Designing a nanobody against a Selenomonas glutaredoxin domain-containing protein

The target was a glutaredoxin domain-containing protein from Selenomonas, or possibly one domain of it: MKKLTMIVMQGCPYCAAAKRAVKELKAEQAVYAPLVVEELEDGSAAAQAYGKDYYYVPSIFIEGEKCFEAQPGQSDAVIKQAVARAFDRALRD

The starting nanobody, numbered sequentially rather than by an antibody scheme, was: QVQLVESGGALVQPGGSLRLSCAASGFTVSGKRSRWYRQAPGKEREWVAGMDSERGYISYEDSVKGRFTISRDDARNTVYLQMNSLKPEDTAVYYCNVKYKDNYWGQGTQVTVSS

The predicted pose of the binder on its target:
Amino acid sequence: MKKLTMIVMQGCPYCAAAKRAVKELKAEQAVYAPLVVEELEDGSAAAQAYGKDYYYVPSIFIEGEKCFEAQPGQSDAVIKQAVARAFDRALRD
Amino acid sequence: QVQLVESGGALVQPGGSLRLSCAASGFTVSGKRSRWYRQAPGKEREWVAGMDSERGYISYEDSVKGRFTISRDDARNTVYLQMNSLKPEDTAVYYCNVKYKDNYWGQGTQVTVSS
């Protein structure tokens, strides 16, 4: 089980949707509950290690490898599906 | 050479107003994600306001909502923060952030709200 890192930004509704998706998925499926999702603020010192690998937020990394970067116009449902795919990938490893 | 330079910080009395400017050089701010942060002594830097015209939102931290306005003047390549009804708790160094390829930060401008 690998740690997930989600680059987020305060005030971003797409990031709010991703945070909500994390909470919902963990409540809906017990297998997701123990997954660790670290949230880093875009522009923080901690997020600088990822700074050249994303532009849009939320962006999801699994041990340094990007598996999702939100695009303009994506719906809450698309974002939730992407979080679920990232969760499934983190469980495989 | 990419650079952001904040200006407009001053000492003001409670209830006063200030407009902060963030002048960009080396790239255009139009279409880029722009944010204002602030840091009070002994505290962590906190987000204040942000705008992202590509994704169609402007948002504010709850304590400044209705008092602060973020805006942008593309002709001057400058991001603004209009601050009204200032309170002592607004005292901080204010930082501009613009996302181009990476996050770019200005040096900060001091705002002090005190009688």

All structures and binding effects here were computed, not measured.

The first design, Asn103Tyr, appeared highly detrimental to predicted binding. In CDR3, Asn103 had hydrogen-bonded to target Asp42 and rested against target Gly43. The variant could not be placed reliably on the target, perhaps because a bulky ring suited this polar spot poorly.

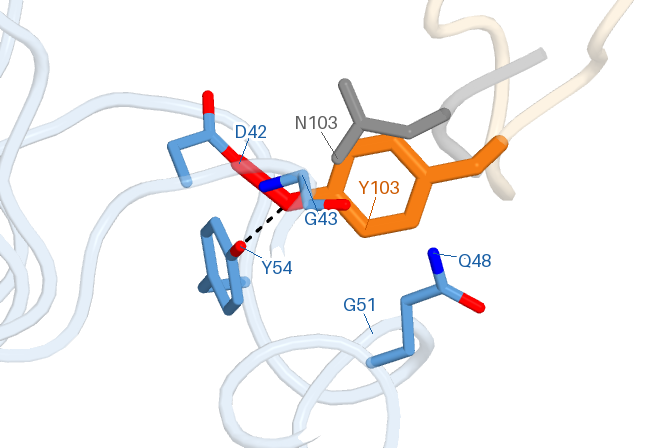
Asn103Tyr near target Asp42 and Gly43, with the old side chain gray, the new one orange and target residues blue. In every panel, a dashed line is a polar contact in that particular model; the text counts only contacts that most of the models share.

With Gly31Ser/Arg55Met, predicted affinity increased greatly, and this became the working design. Binder position 31 only grazed target Tyr55 either way. In CDR2, Met55 gave up arginine's hydrogen bond to the target Val57 backbone, but kept contact with target Tyr14 and Tyr56, reached Ala70, Gln71 and Pro72, and bonded to Tyr14 through its own backbone. An uncharged, flexible chain plausibly suited this ring-rich patch.

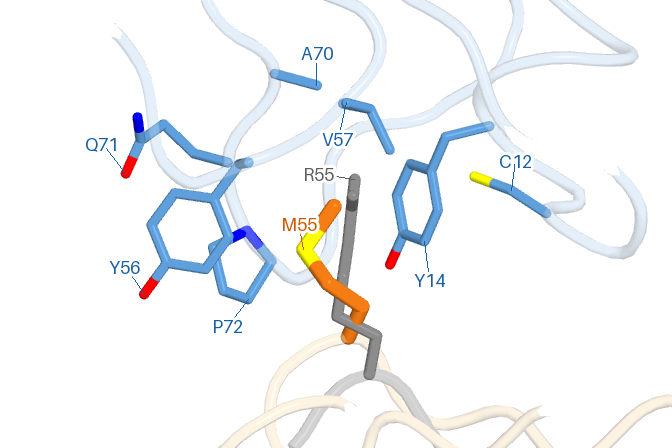
Arg55Met among target Tyr14, Tyr56, Val57 and Pro72.

Modelled engagement by the Arg33Lys/Tyr100Phe variant waned. In CDR1, Lys33 still reached target Met9 and the Tyr55 backbone, but lacked arginine's salt bridge to Asp42. Binder position 100 remained peripheral, so the likelier explanation was that lysine could not match arginine's reach and bonding geometry.

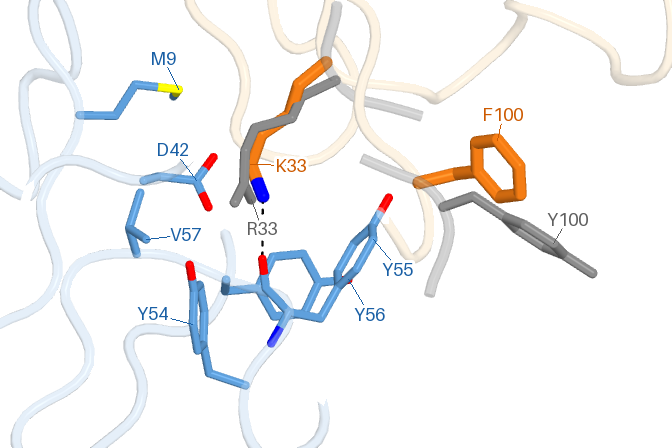
Arg33Lys/Tyr100Phe with target Met9, Asp42 and Tyr55.

With Ser31Gly/Lys101Arg introduced, computed affinity held roughly steady, and neither swap was kept. Both positions only skimmed the target. Since restoring Gly31 cost little here, Met55 probably accounted for the earlier gain.

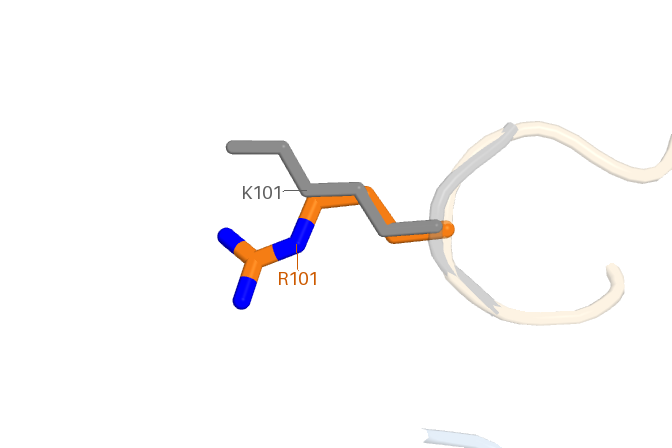
Lys101Arg, with no target residue close enough to draw.

The Lys32Met form was predicted to grip the target less tightly. Both residues merely brushed target Tyr55, but the backbone of binder Arg33 lost its hydrogen bond to that tyrosine, and binder Asp102 no longer lay against target Lys52. The harm may have been indirect.

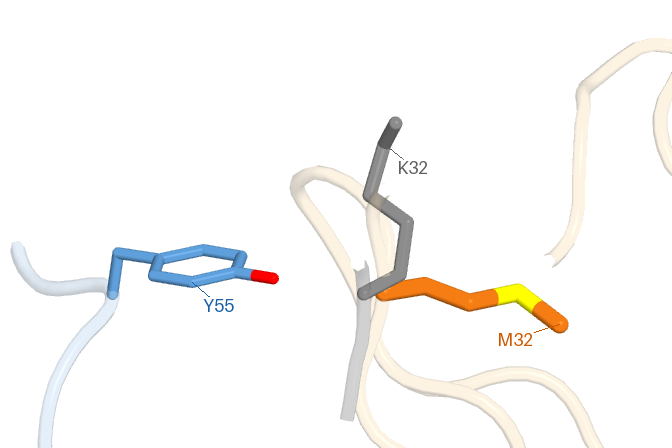
Lys32Met beside target Tyr55.

Arg33Tyr/Arg35Glu/Tyr100Phe/Lys101Arg looked severely damaging to predicted binding, and no dependable complex emerged. Binder Arg33 and Arg35 had both formed salt bridges with target Asp42. Removing them and adding a negative charge near that aspartate was a plausible cause, though no swap was isolated.

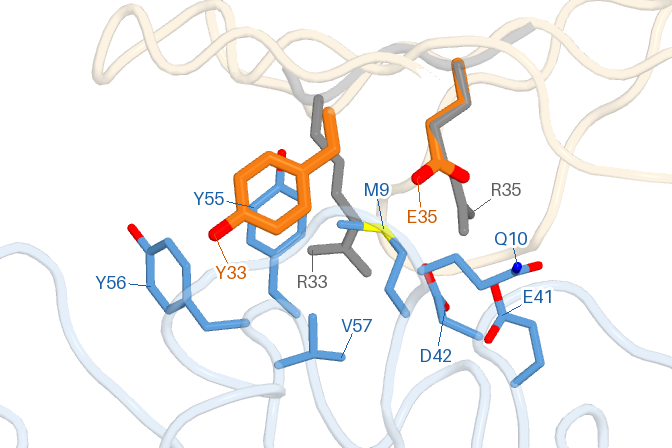
Arg33Tyr/Arg35Glu laid onto the earlier pose, near target Met9, Glu41 and Asp42.

The Arg33Gly/Arg35His/Met55Leu/Tyr57Arg variant's expected affinity decreased sharply, and its placement was uncertain. The replaced arginines had paired with target Asp42, while binder Met55 had covered the patch around target Tyr56, and binder Tyr57 had lain across target Met9, Cys12, Pro13 and Tyr14. Any of these changes could have mattered.

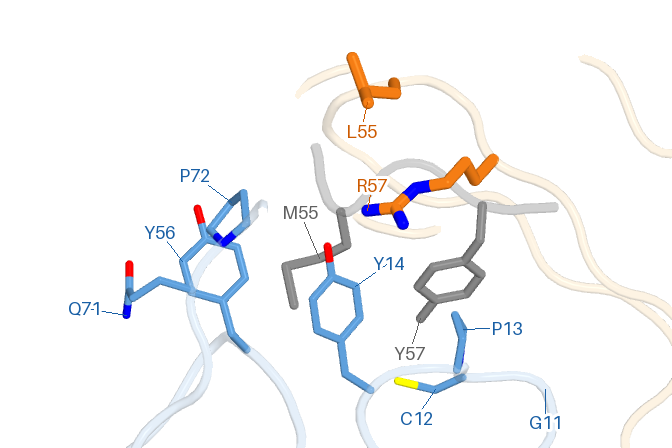
Met55Leu/Tyr57Arg laid onto the earlier pose, near target Pro13, Tyr14 and Tyr56.

Predicted engagement by the Asp102Leu variant intensified, making it the working design. In CDR3, Asp102 had formed a salt bridge with target Lys52; leucine instead nestled against target Gly51 and Lys52. Exposed salt bridges often contribute little, and covering the lysine's hydrocarbon stem may have been worth more.

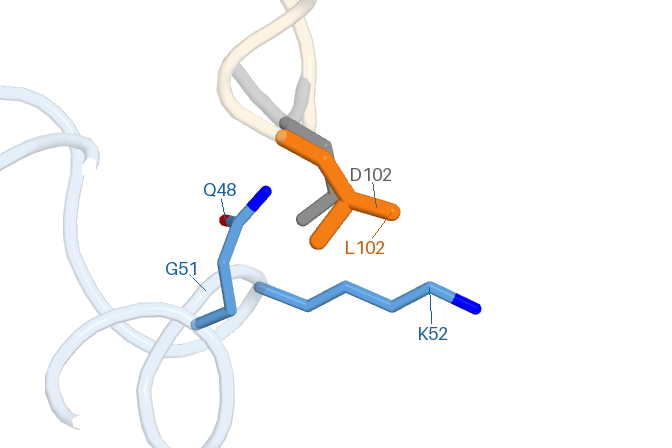
Asp102Leu beside target Gln48, Gly51 and Lys52.

With Tyr57Lys/Lys101Glu introduced, modelled affinity fell steeply. Binder Tyr57 had spanned target Met9, Cys12, Pro13 and Tyr14, whereas lysine found no lasting partner. Binder position 101 stayed marginal, so losing a broad ring from a largely nonpolar surface seemed the likelier cause.

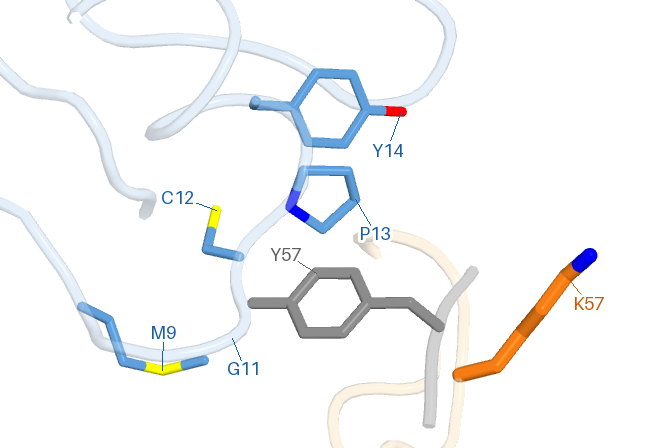
Tyr57Lys with target Met9, Cys12, Pro13 and Tyr14.

The Ser31Ile form was expected to hold the target less tightly. Isoleucine lost serine's faint contact with target Tyr55, and the backbone of binder Arg33 again lost its bond to that residue. A branched side chain may have disturbed CDR1.

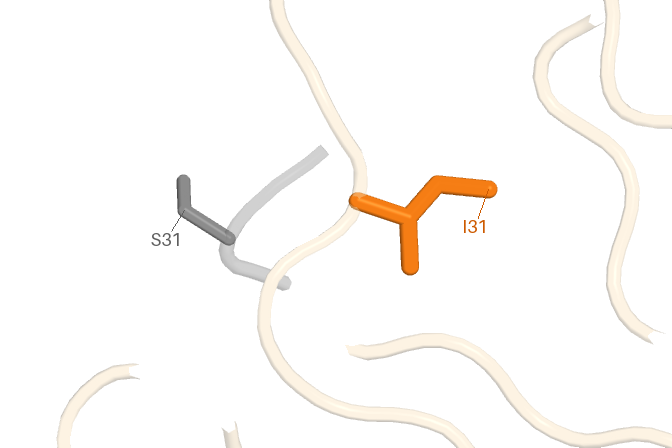
Ser31Ile, with the old binder laid onto the new pose and no target residue close enough to draw.

Arg35Val/Asp52Glu/Glu54Arg/Lys101Glu appeared beneficial to predicted binding, and all four swaps entered the working design. In CDR2, the longer Glu52 hydrogen-bonded to target Tyr55 and touched Tyr56, where aspartate had made no stable contact. Binder Arg54 leaned on target Tyr56 in place of a hydrogen bond, and binder Glu101 formed a salt bridge with target Lys52. Binder Val35 gave up arginine's bonds to target Asp42, whose backbone now bonded to binder Tyr37. The individual contributions could not be separated.

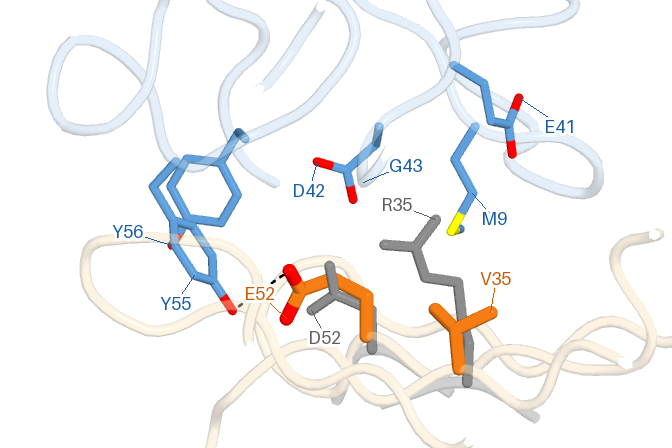
Arg35Val/Asp52Glu with target Met9, Asp42, Tyr55 and Tyr56.

The Val35Met/Arg54Ser/Ser59Ile/Tyr100Phe variant's computed affinity decreased greatly. Binder Met35 and Ile59 both met target Met9, and binder Ser54 hydrogen-bonded to target Tyr56. However, the bonds from binder Ser59 and Trp47 to the target backbone at Gly11 and Gln10 disappeared. Extra nonpolar contact perhaps could not replace them.

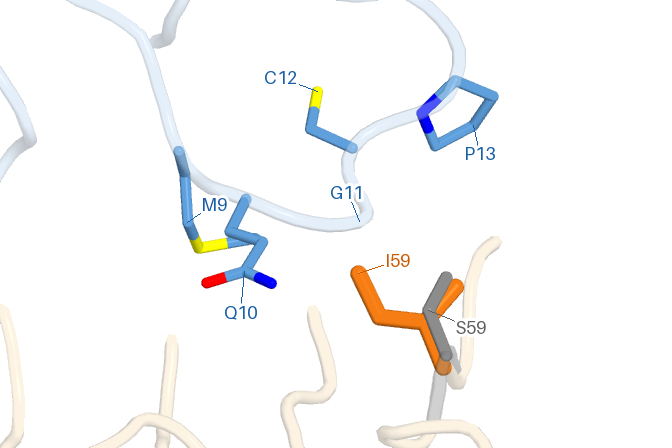
Ser59Ile near target Met9, Gln10 and Gly11.

Engagement by the Leu102Gly variant weakened in the prediction. Without a side chain, the position lost its hold on target Gly51 and Lys52, supporting the idea that leucine had helped by covering them. Glycine may also have loosened CDR3.

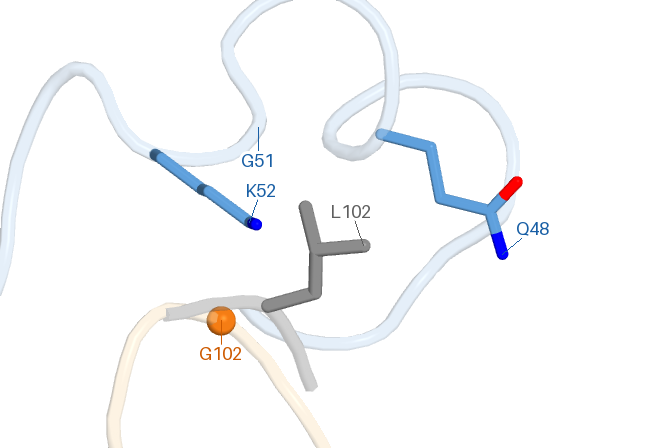
Leu102Gly beside target Gln48, Gly51 and Lys52.

With Lys32Arg/Arg54Trp/Lys99Arg/Leu102Gly introduced, predicted affinity fell sharply. The first three positions kept their contacts, but binder Gly102 again left the target, and binder Glu52 lost target Tyr55. The drop exceeded that for Leu102Gly alone, suggesting that the other swaps added harm.

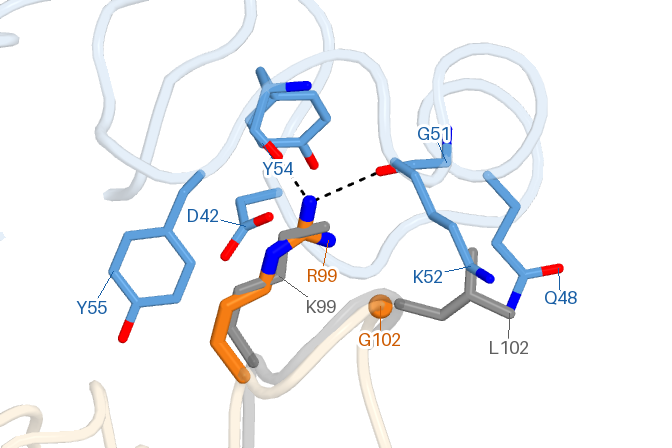
Lys99Arg/Leu102Gly with target Gly51, Lys52, Tyr54 and Tyr55.

The Ser31Met form was modelled to grip about as tightly, and was not carried forward. Like serine, methionine just skirted target Tyr55. Size alone therefore seemed unlikely to explain isoleucine's penalty here.

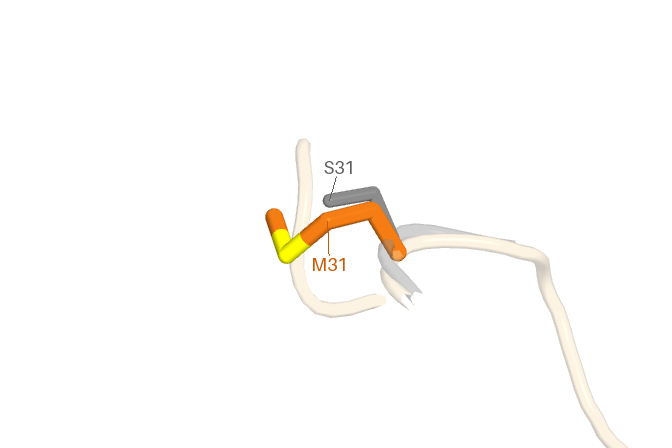
Ser31Met, with no target residue close enough to draw.

Met55Gln/Asn103Phe appeared strongly detrimental to computed binding. The more polar binder Gln55 lost target Ala70 and Gln71. Binder Phe103 pressed against target Asp42 and Tyr54 but could not make asparagine's hydrogen bonds to them, and binder Glu101 lost its salt bridge to target Lys52. Either swap could have been responsible.

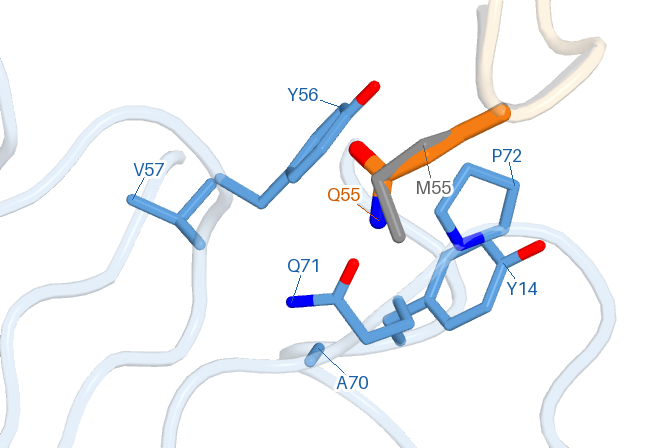
Met55Gln among target Tyr14, Tyr56, Ala70, Gln71 and Pro72.

The Lys99Leu variant's predicted affinity dropped steeply, with no credible arrangement on the target. In CDR3, Lys99 had lain along target Tyr54 and Tyr55 and hydrogen-bonded to the Gly51 and Tyr54 backbone. Leucine is shorter and lacks the amino group, which probably explained the loss.

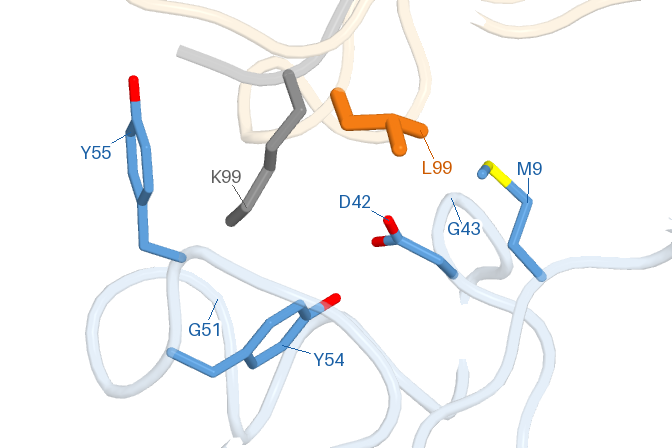
Lys99Leu near target Gly51, Tyr54 and Tyr55.

Modelled engagement by the Arg33Leu variant waned drastically, again leaving the complex unresolved. Binder Arg33 had touched target Met9 and Val57, paired with Asp42 and bonded to the Tyr55 backbone. A purely nonpolar side chain apparently could not serve such a mixed site.

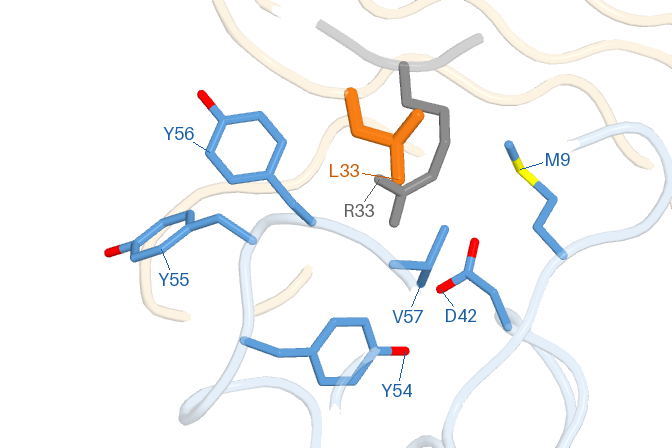
Arg33Leu near target Met9, Asp42, Tyr55 and Val57.

The best design overall carried Gly31Ser/Arg35Val/Asp52Glu/Glu54Arg/Arg55Met/Lys101Glu/Asp102Leu. It was predicted to bind far better than the start, with a confidently modelled interface. Its sequence was: QVQLVESGGALVQPGGSLRLSCAASGFTVSSKRSVWYRQAPGKEREWVAGMESRMGYISYEDSVKGRFTISRDDARNTVYLQMNSLKPEDTAVYYCNVKYELNYWGQGTQVTVSS

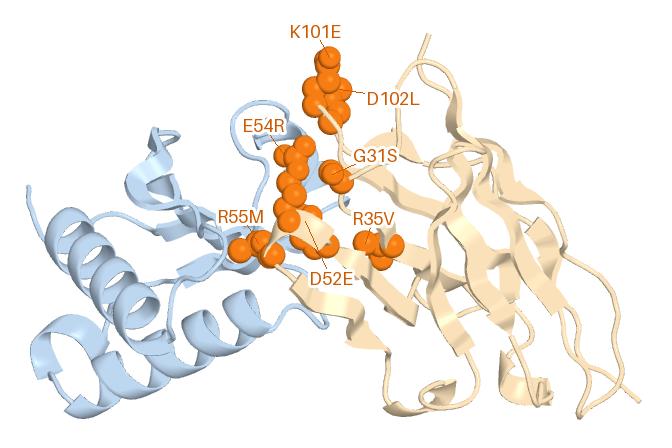
The final complex, with the target pale blue, the binder pale orange and side chains that differ from the start as orange spheres.

For this target, the predictions favored a binder with long, basic anchors: Arg33 against target Asp42 and Tyr55, and Lys99 against the target backbone at Gly51 and Tyr54. They also favored a small polar Asn103 near target Asp42 and a nonpolar Leu102 over target Gly51 and Lys52. Single swaps supported each of these. Evidence from combined swaps pointed to binder Met55 and Tyr57 covering the surface around target Tyr14, binder Ser59 bonding to target Gly11, and binder Glu52 and Glu101 reaching target Tyr55 and Lys52. Framework Tyr37, Trp47 and Trp105 also made contact but were never varied.

The predictions argued against leucine at either anchor, an aromatic ring at binder position 103, glycine at 102 and, less certainly, positive charge at 55 or 57. They also disfavored Ile31 and Met32 in CDR1, even though those positions hardly met the target.